Designing a minibinder for a cyclic nucleotide-binding domain-containing protein

An arginine stands out at one end of this binding site, offering a positive charge beside a mostly helical surface rich in methionine and aromatic side chains. It belongs to the target, a cyclic nucleotide-binding domain-containing protein from Gammaproteobacteria. All structures and binding outcomes here are computed predictions, not measurements.

Target sequence: MREGNTMKATGMERVHMLQNVPTFGGINDKVLSHLLSHSRTVEREAGEVIFREGDYTASMFVIEDGEVAIYKQKGGQDCLMVVLGEGECLGEMALFDYMPRSASALAQSDCRLIEITSQNLYDIYKQDMEQFALIQMNLGREIARRLRKADELCVKCPLKADADVKTFRQCQ

Starting binder, 70 residues: QFDDDEEVIFLAALNVIQFAKKDKDPEGVKKLIRLMSKQLGISEEDFRAALDEVYREYFGPGSFEEFLNS

The two are predicted to dock like this:
Amino acid sequence: MREGNTMKATGMERVHMLQNVPTFGGINDKVLSHLLSHSRTVEREAGEVIFREGDYTASMFVIEDGEVAIYKQKGGQDCLMVVLGEGECLGEMALFDYMPRSASALAQSDCRLIEITSQNLYDIYKQDMEQFALIQMNLGREIARRLRKADELCVKCPLKADADVKTFRQCQ
Amino acid sequence: QFDDDEEVIFLAALNVIQFAKKDKDPEGVKKLIRLMSKQLGISEEDFRAALDEVYREYFGPGSFEEFLNS
Repeated sequence: MREGNTMKATGMERVHMLQNVPTFGGINDKVLSHLLSHSRTVEREAGEVIFREGDYTASMFVIEDGEVAIYKQKGGQDCLMVVLGEGECLGEMALFDYMPRSASALAQSDCRLIEITSQNLYDIYKQDMEQFALIQMNLGREIARRLRKADELCVKCPLKADADVKTFRQCQ
Repeated sequence: QFDDDEEVIFLAALNVIQFAKKDKDPEGVKKLIRLMSKQLGISEEDFRAALDEVYREYFGPGSFEEFLNS
């Protein structure tokens, strides 16, 4: 049986996958189809870099297939923070603050990713501002949730004055 | 609870400012402010105040309203 010639079916599978990503929850098929038609597919072999801590790139990625490992350098050592899988996203912070990447992303396995740039989101702004507003609110909620999670792992208050010591000696 | 709401408002304001700087569209930005304030559950006036505060702190000089009308 041959399904390789059904581009519409593949496109709709990708749209539905995006709708299950928190960033795109509640976003209609038309907007997502247009986004996908203008976004890049990025393929990486296991061990290849997607982006490095300190890079000045402003895009997010959705993992369509494979696994991606997130590393952050602490005390001169690369520390594994998390491994992300299919349907998860990474790199979205750079779309908000336009600061350098806060962590490195490396393919843990062979990967296919959808790259969504700030220009791709700006095109949605021009196409359908209500959908753009919803995407931005979803992103903000996700970032706020992640900040709460990181805060729960850290002692909140006593070590602000010792932040330099922690940064200098941190790998634990 | 309030810290989470403030973070979302801050991120929403930052995003509006960044898109306004990229392709200044005063009428589009006014509509976006209305849509986002509705989603945030705050008044347009409060969101505009947040926009001016964030702009002044991170981009300045002046307010976001002054930037948009320049």

The binder lays two helices against the site, while its Asp4 forms a salt bridge with that arginine, target Arg148. Each mutant carries edits to the binder and is compared with the parent, the best design so far.

1. Is binding worse or better with leucine 32 to arginine and glutamine 39 to aspartate? Prediction: Worse. In the parent, these helix 2 residues rest against target Phe132, Ala133 and Met137; the mutant cannot be placed reliably. Charges probably suit this nonpolar patch poorly, though neither edit is tested alone.

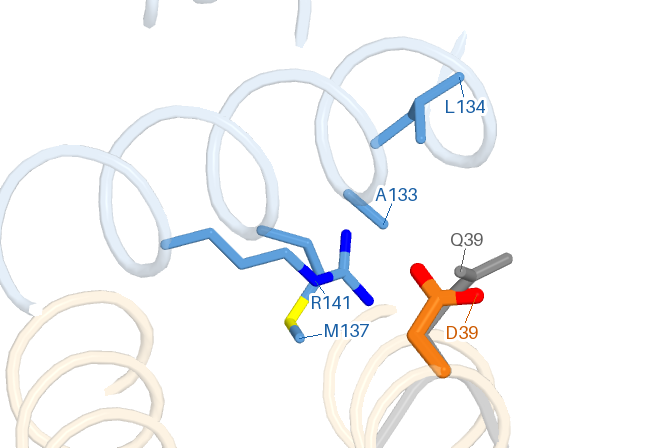
Glutamine 39 to aspartate, overlaid on the parent's pose, with the old side chain gray, the new one orange, and target Ala133, Leu134, Met137 and Arg141 blue. These views use one predicted model apiece and draw its polar contacts as dashes; the description keeps to bonds found in a majority of the models.

2. True or false: aspartate 4 to lysine with lysine 22 to glutamate boosts affinity. Prediction: False; affinity goes down. No dependable pose emerges. Lys4 may repel target Arg148, but the charge reversal at binder position 22, which only grazes target Ser118 in the parent, could also contribute.

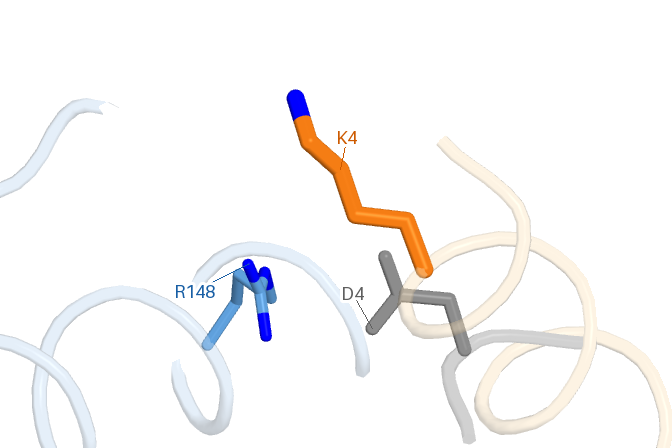
Aspartate 4 to lysine, with target Arg148.

3. What happens to affinity with lysine 22 to methionine? Prediction: It holds about steady. This helix 1 position trades a glancing touch on target Ser118 for packing against Tyr122, without evident benefit. The parent stays.

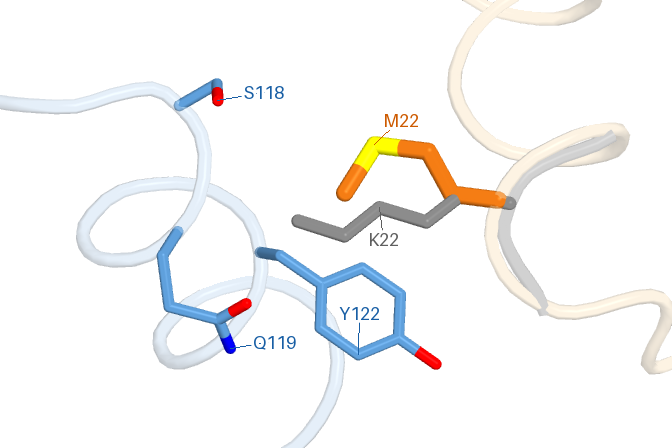
Lysine 22 to methionine, with target Ser118, Gln119 and Tyr122.

4. True or false: phenylalanine 19 to leucine weakens binding. Prediction: False; binding becomes far stronger. On helix 1, Leu19 keeps the contacts with target Tyr122 and Phe132 and adds Tyr125, while binder Asp23 gains a salt bridge to target Lys126. Leucine seems to settle better among these rings. This mutant becomes the parent.

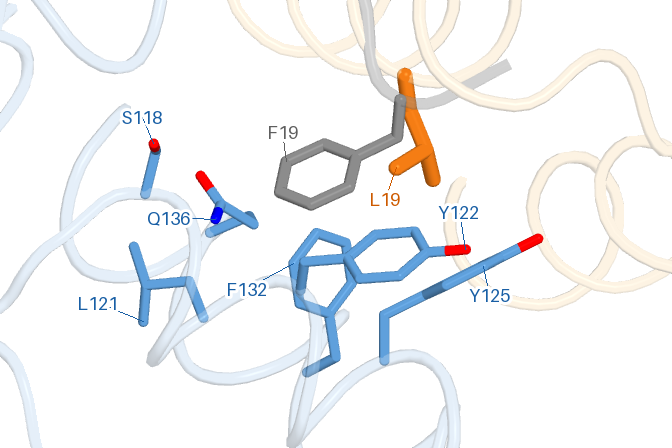
Phenylalanine 19 to leucine, with target Tyr122, Tyr125 and Phe132.

5. Assume the edit is alanine 12 to methionine. Does binding drop? Prediction: No, it rises. Ala12 in helix 1 scarcely reaches target Met137, whereas methionine lies against Phe96, Gln136 and Met137. Filling this space apparently outweighs losing the hydrogen bond from binder Asn15 to target Gln136. The edit is kept.

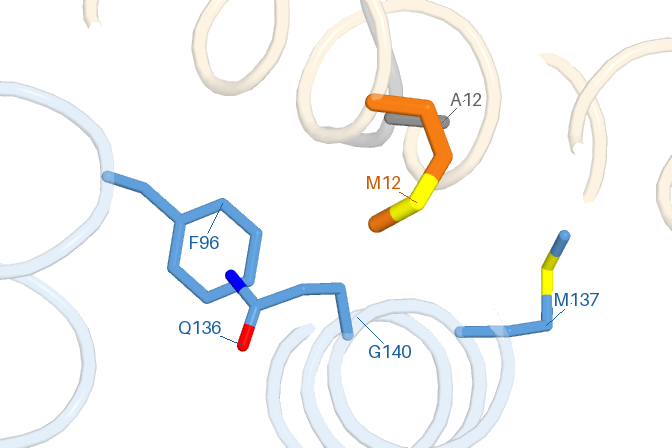
Alanine 12 to methionine, with target Phe96, Gln136 and Met137.

6. How does leucine 19 to tyrosine affect the bound state? Prediction: Its stability is essentially unaltered. Tyrosine meets target Tyr122, Tyr125 and Phe132, as leucine does, so smaller size alone is unlikely to explain leucine's advantage over phenylalanine. Leu19 stays.

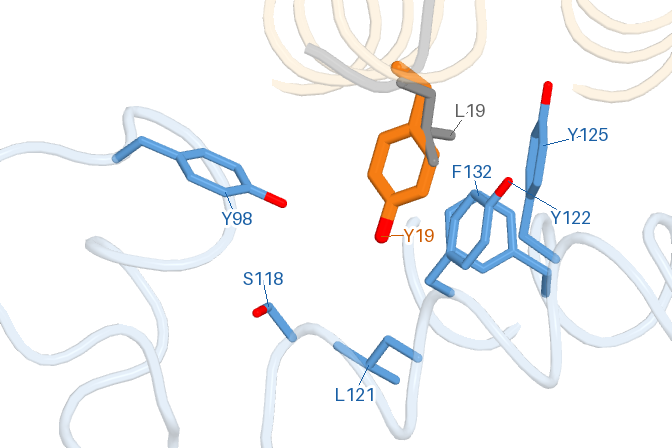
Leucine 19 to tyrosine, with target Tyr122, Tyr125 and Phe132.

7. Is binding worse or better with aspartate 4 to alanine? Prediction: Neither; about unchanged. This loop position gives up its contact with target Ala144 and its salt bridge to Arg148, suggesting that the bridge is dispensable. The parent keeps Asp4.

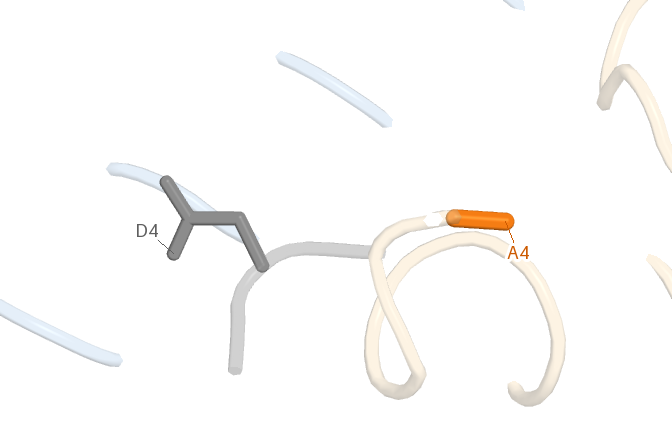
Aspartate 4 to alanine, with the parent overlaid on the mutant's pose.

8. True or false: glutamate 7 to aspartate with leucine 40 to phenylalanine boosts affinity. Prediction: False; affinity goes down. Position 7 in helix 1 still skims target Ala144, and position 40 in helix 2 still meets target Met137. These contacts neither explain the loss nor single out an edit.

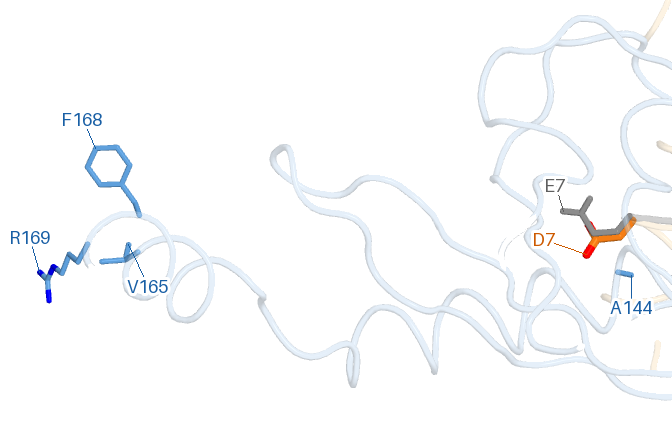
Glutamate 7 to aspartate, with target Ala144, Val165, Phe168 and Arg169.

9. What happens to affinity with valine 8 to isoleucine? Prediction: It holds about steady. Either branched side chain reaches from helix 1 to target Met137 and Arg141, so the extra carbon finds no new partner. Val8 stays.

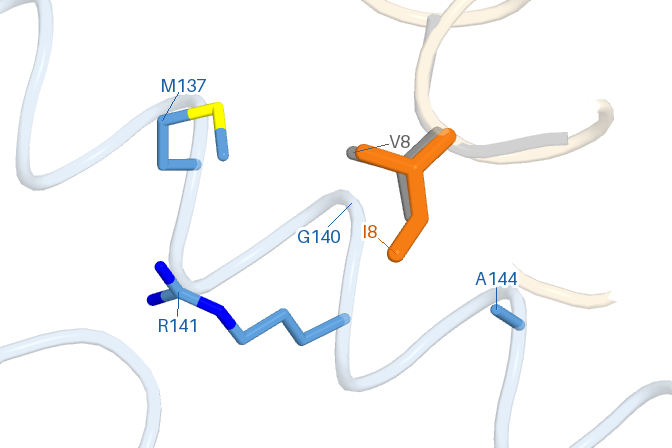
Valine 8 to isoleucine, with target Met137 and Arg141.

10. True or false: phenylalanine 2 to proline weakens binding. Prediction: False; binding barely shifts. Neither residue makes lasting contact with the target from the binder's opening loop. The edit is not kept.

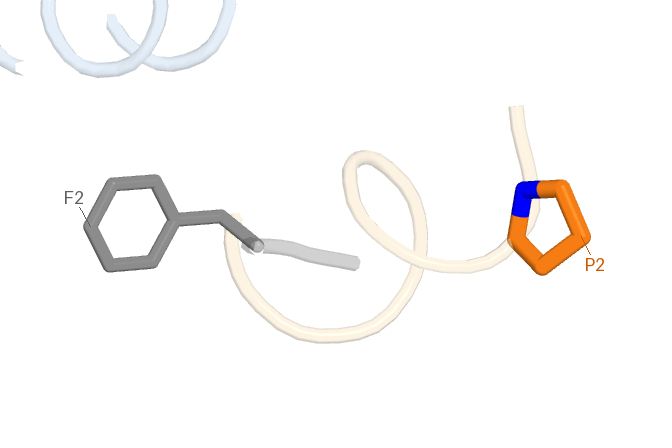
Phenylalanine 2 to proline, with the parent overlaid on the mutant's pose.

11. Assume the edit is phenylalanine 2 to leucine. Does binding drop? Prediction: No, it stays roughly level. Leucine also finds no steady partner, and binder Leu14 loses contact with target Asp97 at no apparent cost. The parent stays.

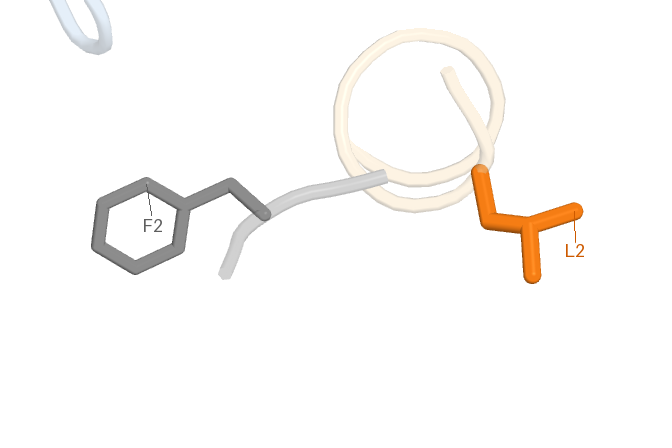
Phenylalanine 2 to leucine, with the parent overlaid on the mutant's pose.

12. How does phenylalanine 2 to tyrosine affect the bound state? Prediction: Its stability is essentially unaltered. The added hydroxyl gains no hold on the target, consistent with this position lying outside the interface. Phe2 stays.

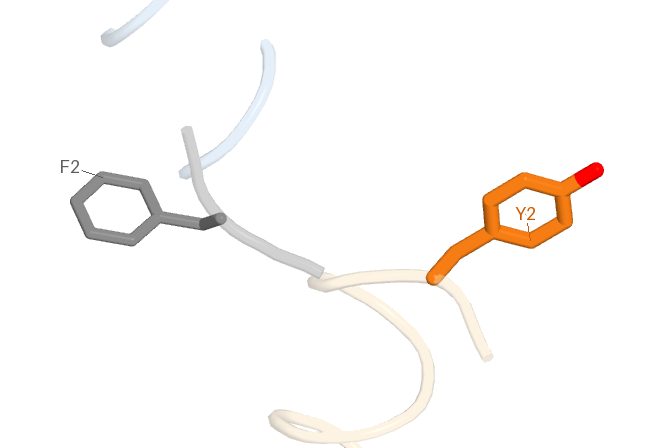
Phenylalanine 2 to tyrosine, with the parent overlaid on the mutant's pose.

13. Is binding worse or better with asparagine 15 to serine and glutamine 39 to methionine? Prediction: Better. Asn15 in helix 1 lies against target Phe96, Phe132 and Gln136; serine keeps Phe96 and hydrogen-bonds to Gln136. Met39 adds target Leu134 to its position's contacts with Ala133 and Met137, plausibly a better match for that greasy patch. Binder Gln18 and Lys22 gain hydrogen bonds to the target's Phe96 backbone and Gln119, respectively, while binder Leu19 loses target Phe132. Neither edit can be credited alone, and both carry forward.

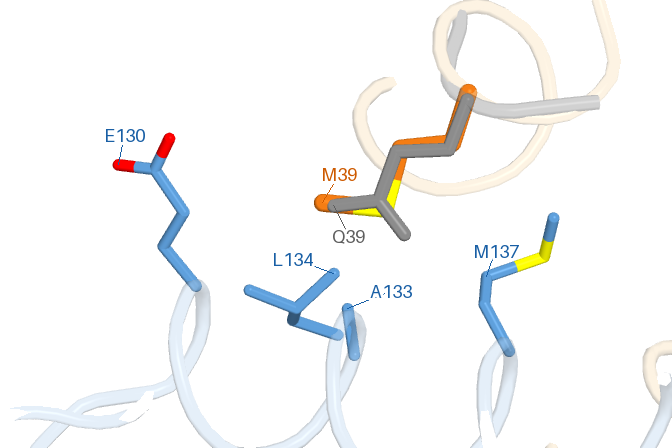
Glutamine 39 to methionine, with target Ala133, Leu134 and Met137.

14. True or false: phenylalanine 10 to tyrosine boosts affinity. Prediction: False; affinity stays about level. Phe10 in helix 1 has no steady target partner, and tyrosine merely brushes target Arg169. Binder Ser15 adds packing against target Gln136, but the parent stays.

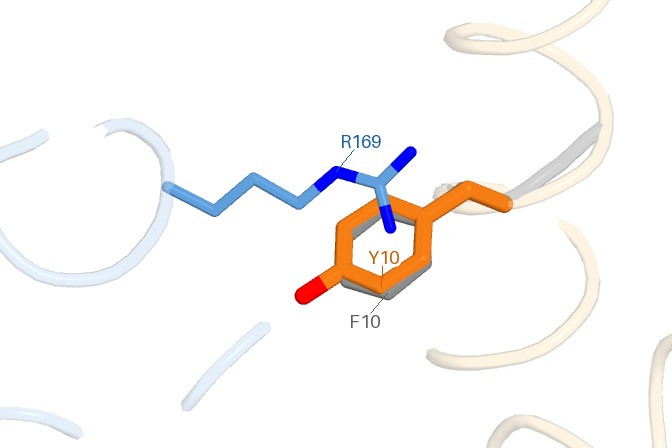
Phenylalanine 10 to tyrosine, overlaid in the mutant's pose, with target Arg169.

15. What happens to affinity with aspartate 4 to glutamate? Prediction: It falls sharply. Glu4 loses the bridge to target Arg148 and lies near the like-charged target Asp151. The binder shifts, and its Asp5 takes over the bridge. Binder Glu7, Val8 and Leu11 lose target Ala144, Arg141 and Met93, respectively. Since alanine is tolerated here in an earlier parent, the disturbed helix packing is a likelier cause than the loss of this residue's bridge.

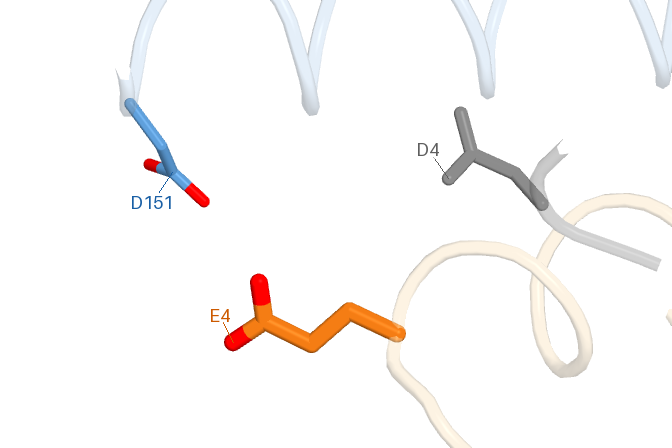
Aspartate 4 to glutamate, overlaid in the mutant's pose, with target Asp151.

16. True or false: aspartate 4 to glutamate with leucine 32 to phenylalanine weakens binding. Prediction: True, it becomes far weaker. Phe32 keeps target Met129 and Phe132 and adds Tyr125, but Glu4 only grazes target Ala144 and Arg148. The binder again shifts and loses the same helix 1 contacts. Glutamate, damaging on its own, is the probable cause.

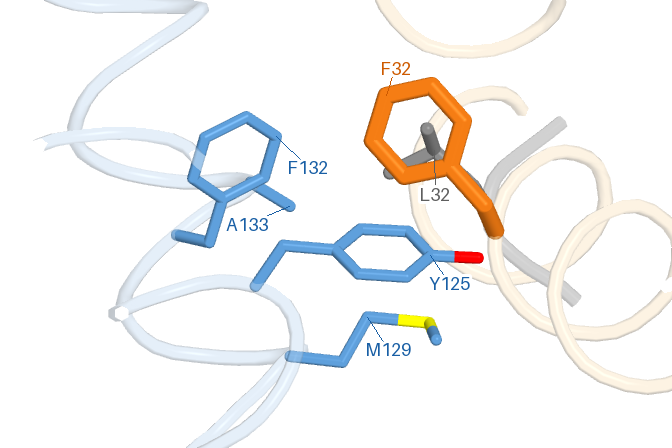
Leucine 32 to phenylalanine, with target Tyr125, Met129 and Phe132.

17. Assume the edit is leucine 19 to tryptophan. Does binding drop? Prediction: Yes, it drops. Tryptophan keeps target Tyr122 and gains Leu121 and Phe132, but loses Tyr125. Binder Lys22 lets go of target Gln119 and Tyr122, and binder Leu14 of target Phe96. The double ring may be too bulky for neighboring contacts to survive.

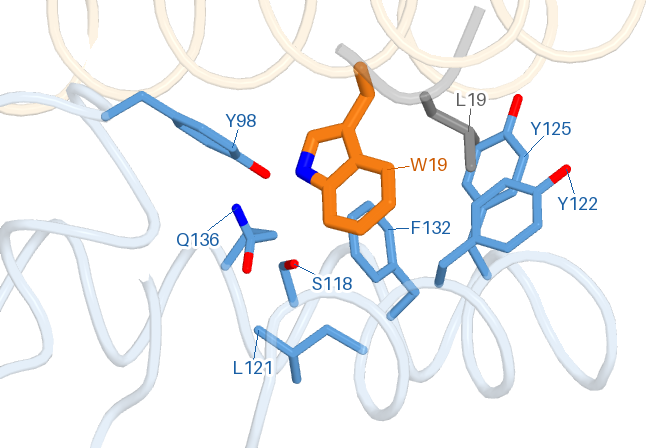
Leucine 19 to tryptophan, with target Leu121, Tyr122, Tyr125 and Phe132.

18. How does leucine 19 to tyrosine affect the current parent's bound state? Prediction: Its stability is essentially unaltered. Tyrosine keeps target Tyr122 and Tyr125 and adds Phe132, while binder Lys22 moves its hydrogen bond from target Gln119 to Tyr98. Leu19 stays.

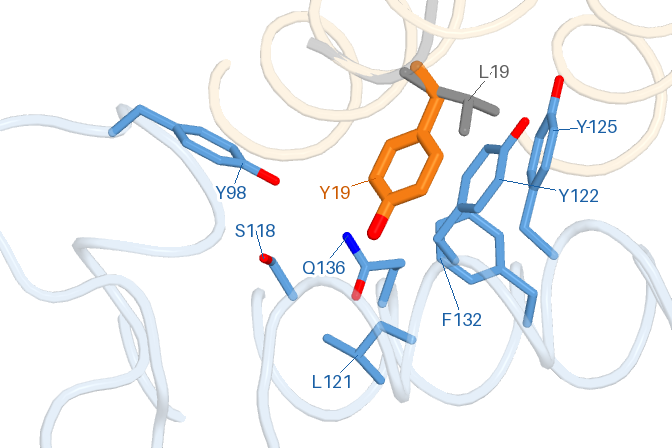
Leucine 19 to tyrosine, with target Tyr98, Tyr122, Tyr125 and Phe132.

The best design is mutant 13, predicted to bind far better than the start, with a confidently modeled interface. It carries phenylalanine 19 to leucine, alanine 12 to methionine, asparagine 15 to serine and glutamine 39 to methionine.

Final binder: QFDDDEEVIFLMALSVIQLAKKDKDPEGVKKLIRLMSKMLGISEEDFRAALDEVYREYFGPGSFEEFLNS

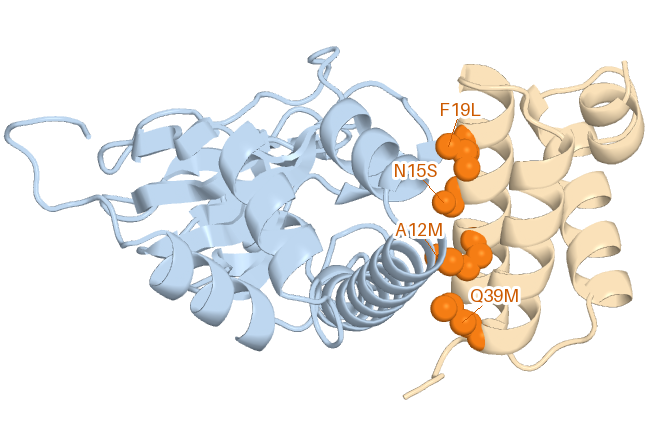
The final complex, with the target pale blue, the binder pale orange and the changed side chains as orange spheres.

The predictions favor a nonpolar face spanning both binder helices. Val8, Leu11 and a long side chain such as Met12 cover the region around target Phe96 and Met137, while binder Leu32, Leu35, Met36, Met39 and Leu40 follow the target helix from Met129 to Met137. Position 19 does best with leucine or tyrosine, which both reach target Tyr125. Polar binder residues Ser15, Gln18, Lys22 and Asp23 supply hydrogen bonds, though Ser15 and Met39 are supported only as a pair. Positions 2 and 10 tolerate the edits tried.

The predictions argue against phenylalanine or tryptophan at binder position 19 and glutamate at position 4, where aspartate or alanine serves. They also disfavor the paired edits that add charges at 32 and 39, reverse charges at 4 and 22, or combine Asp7 with Phe40.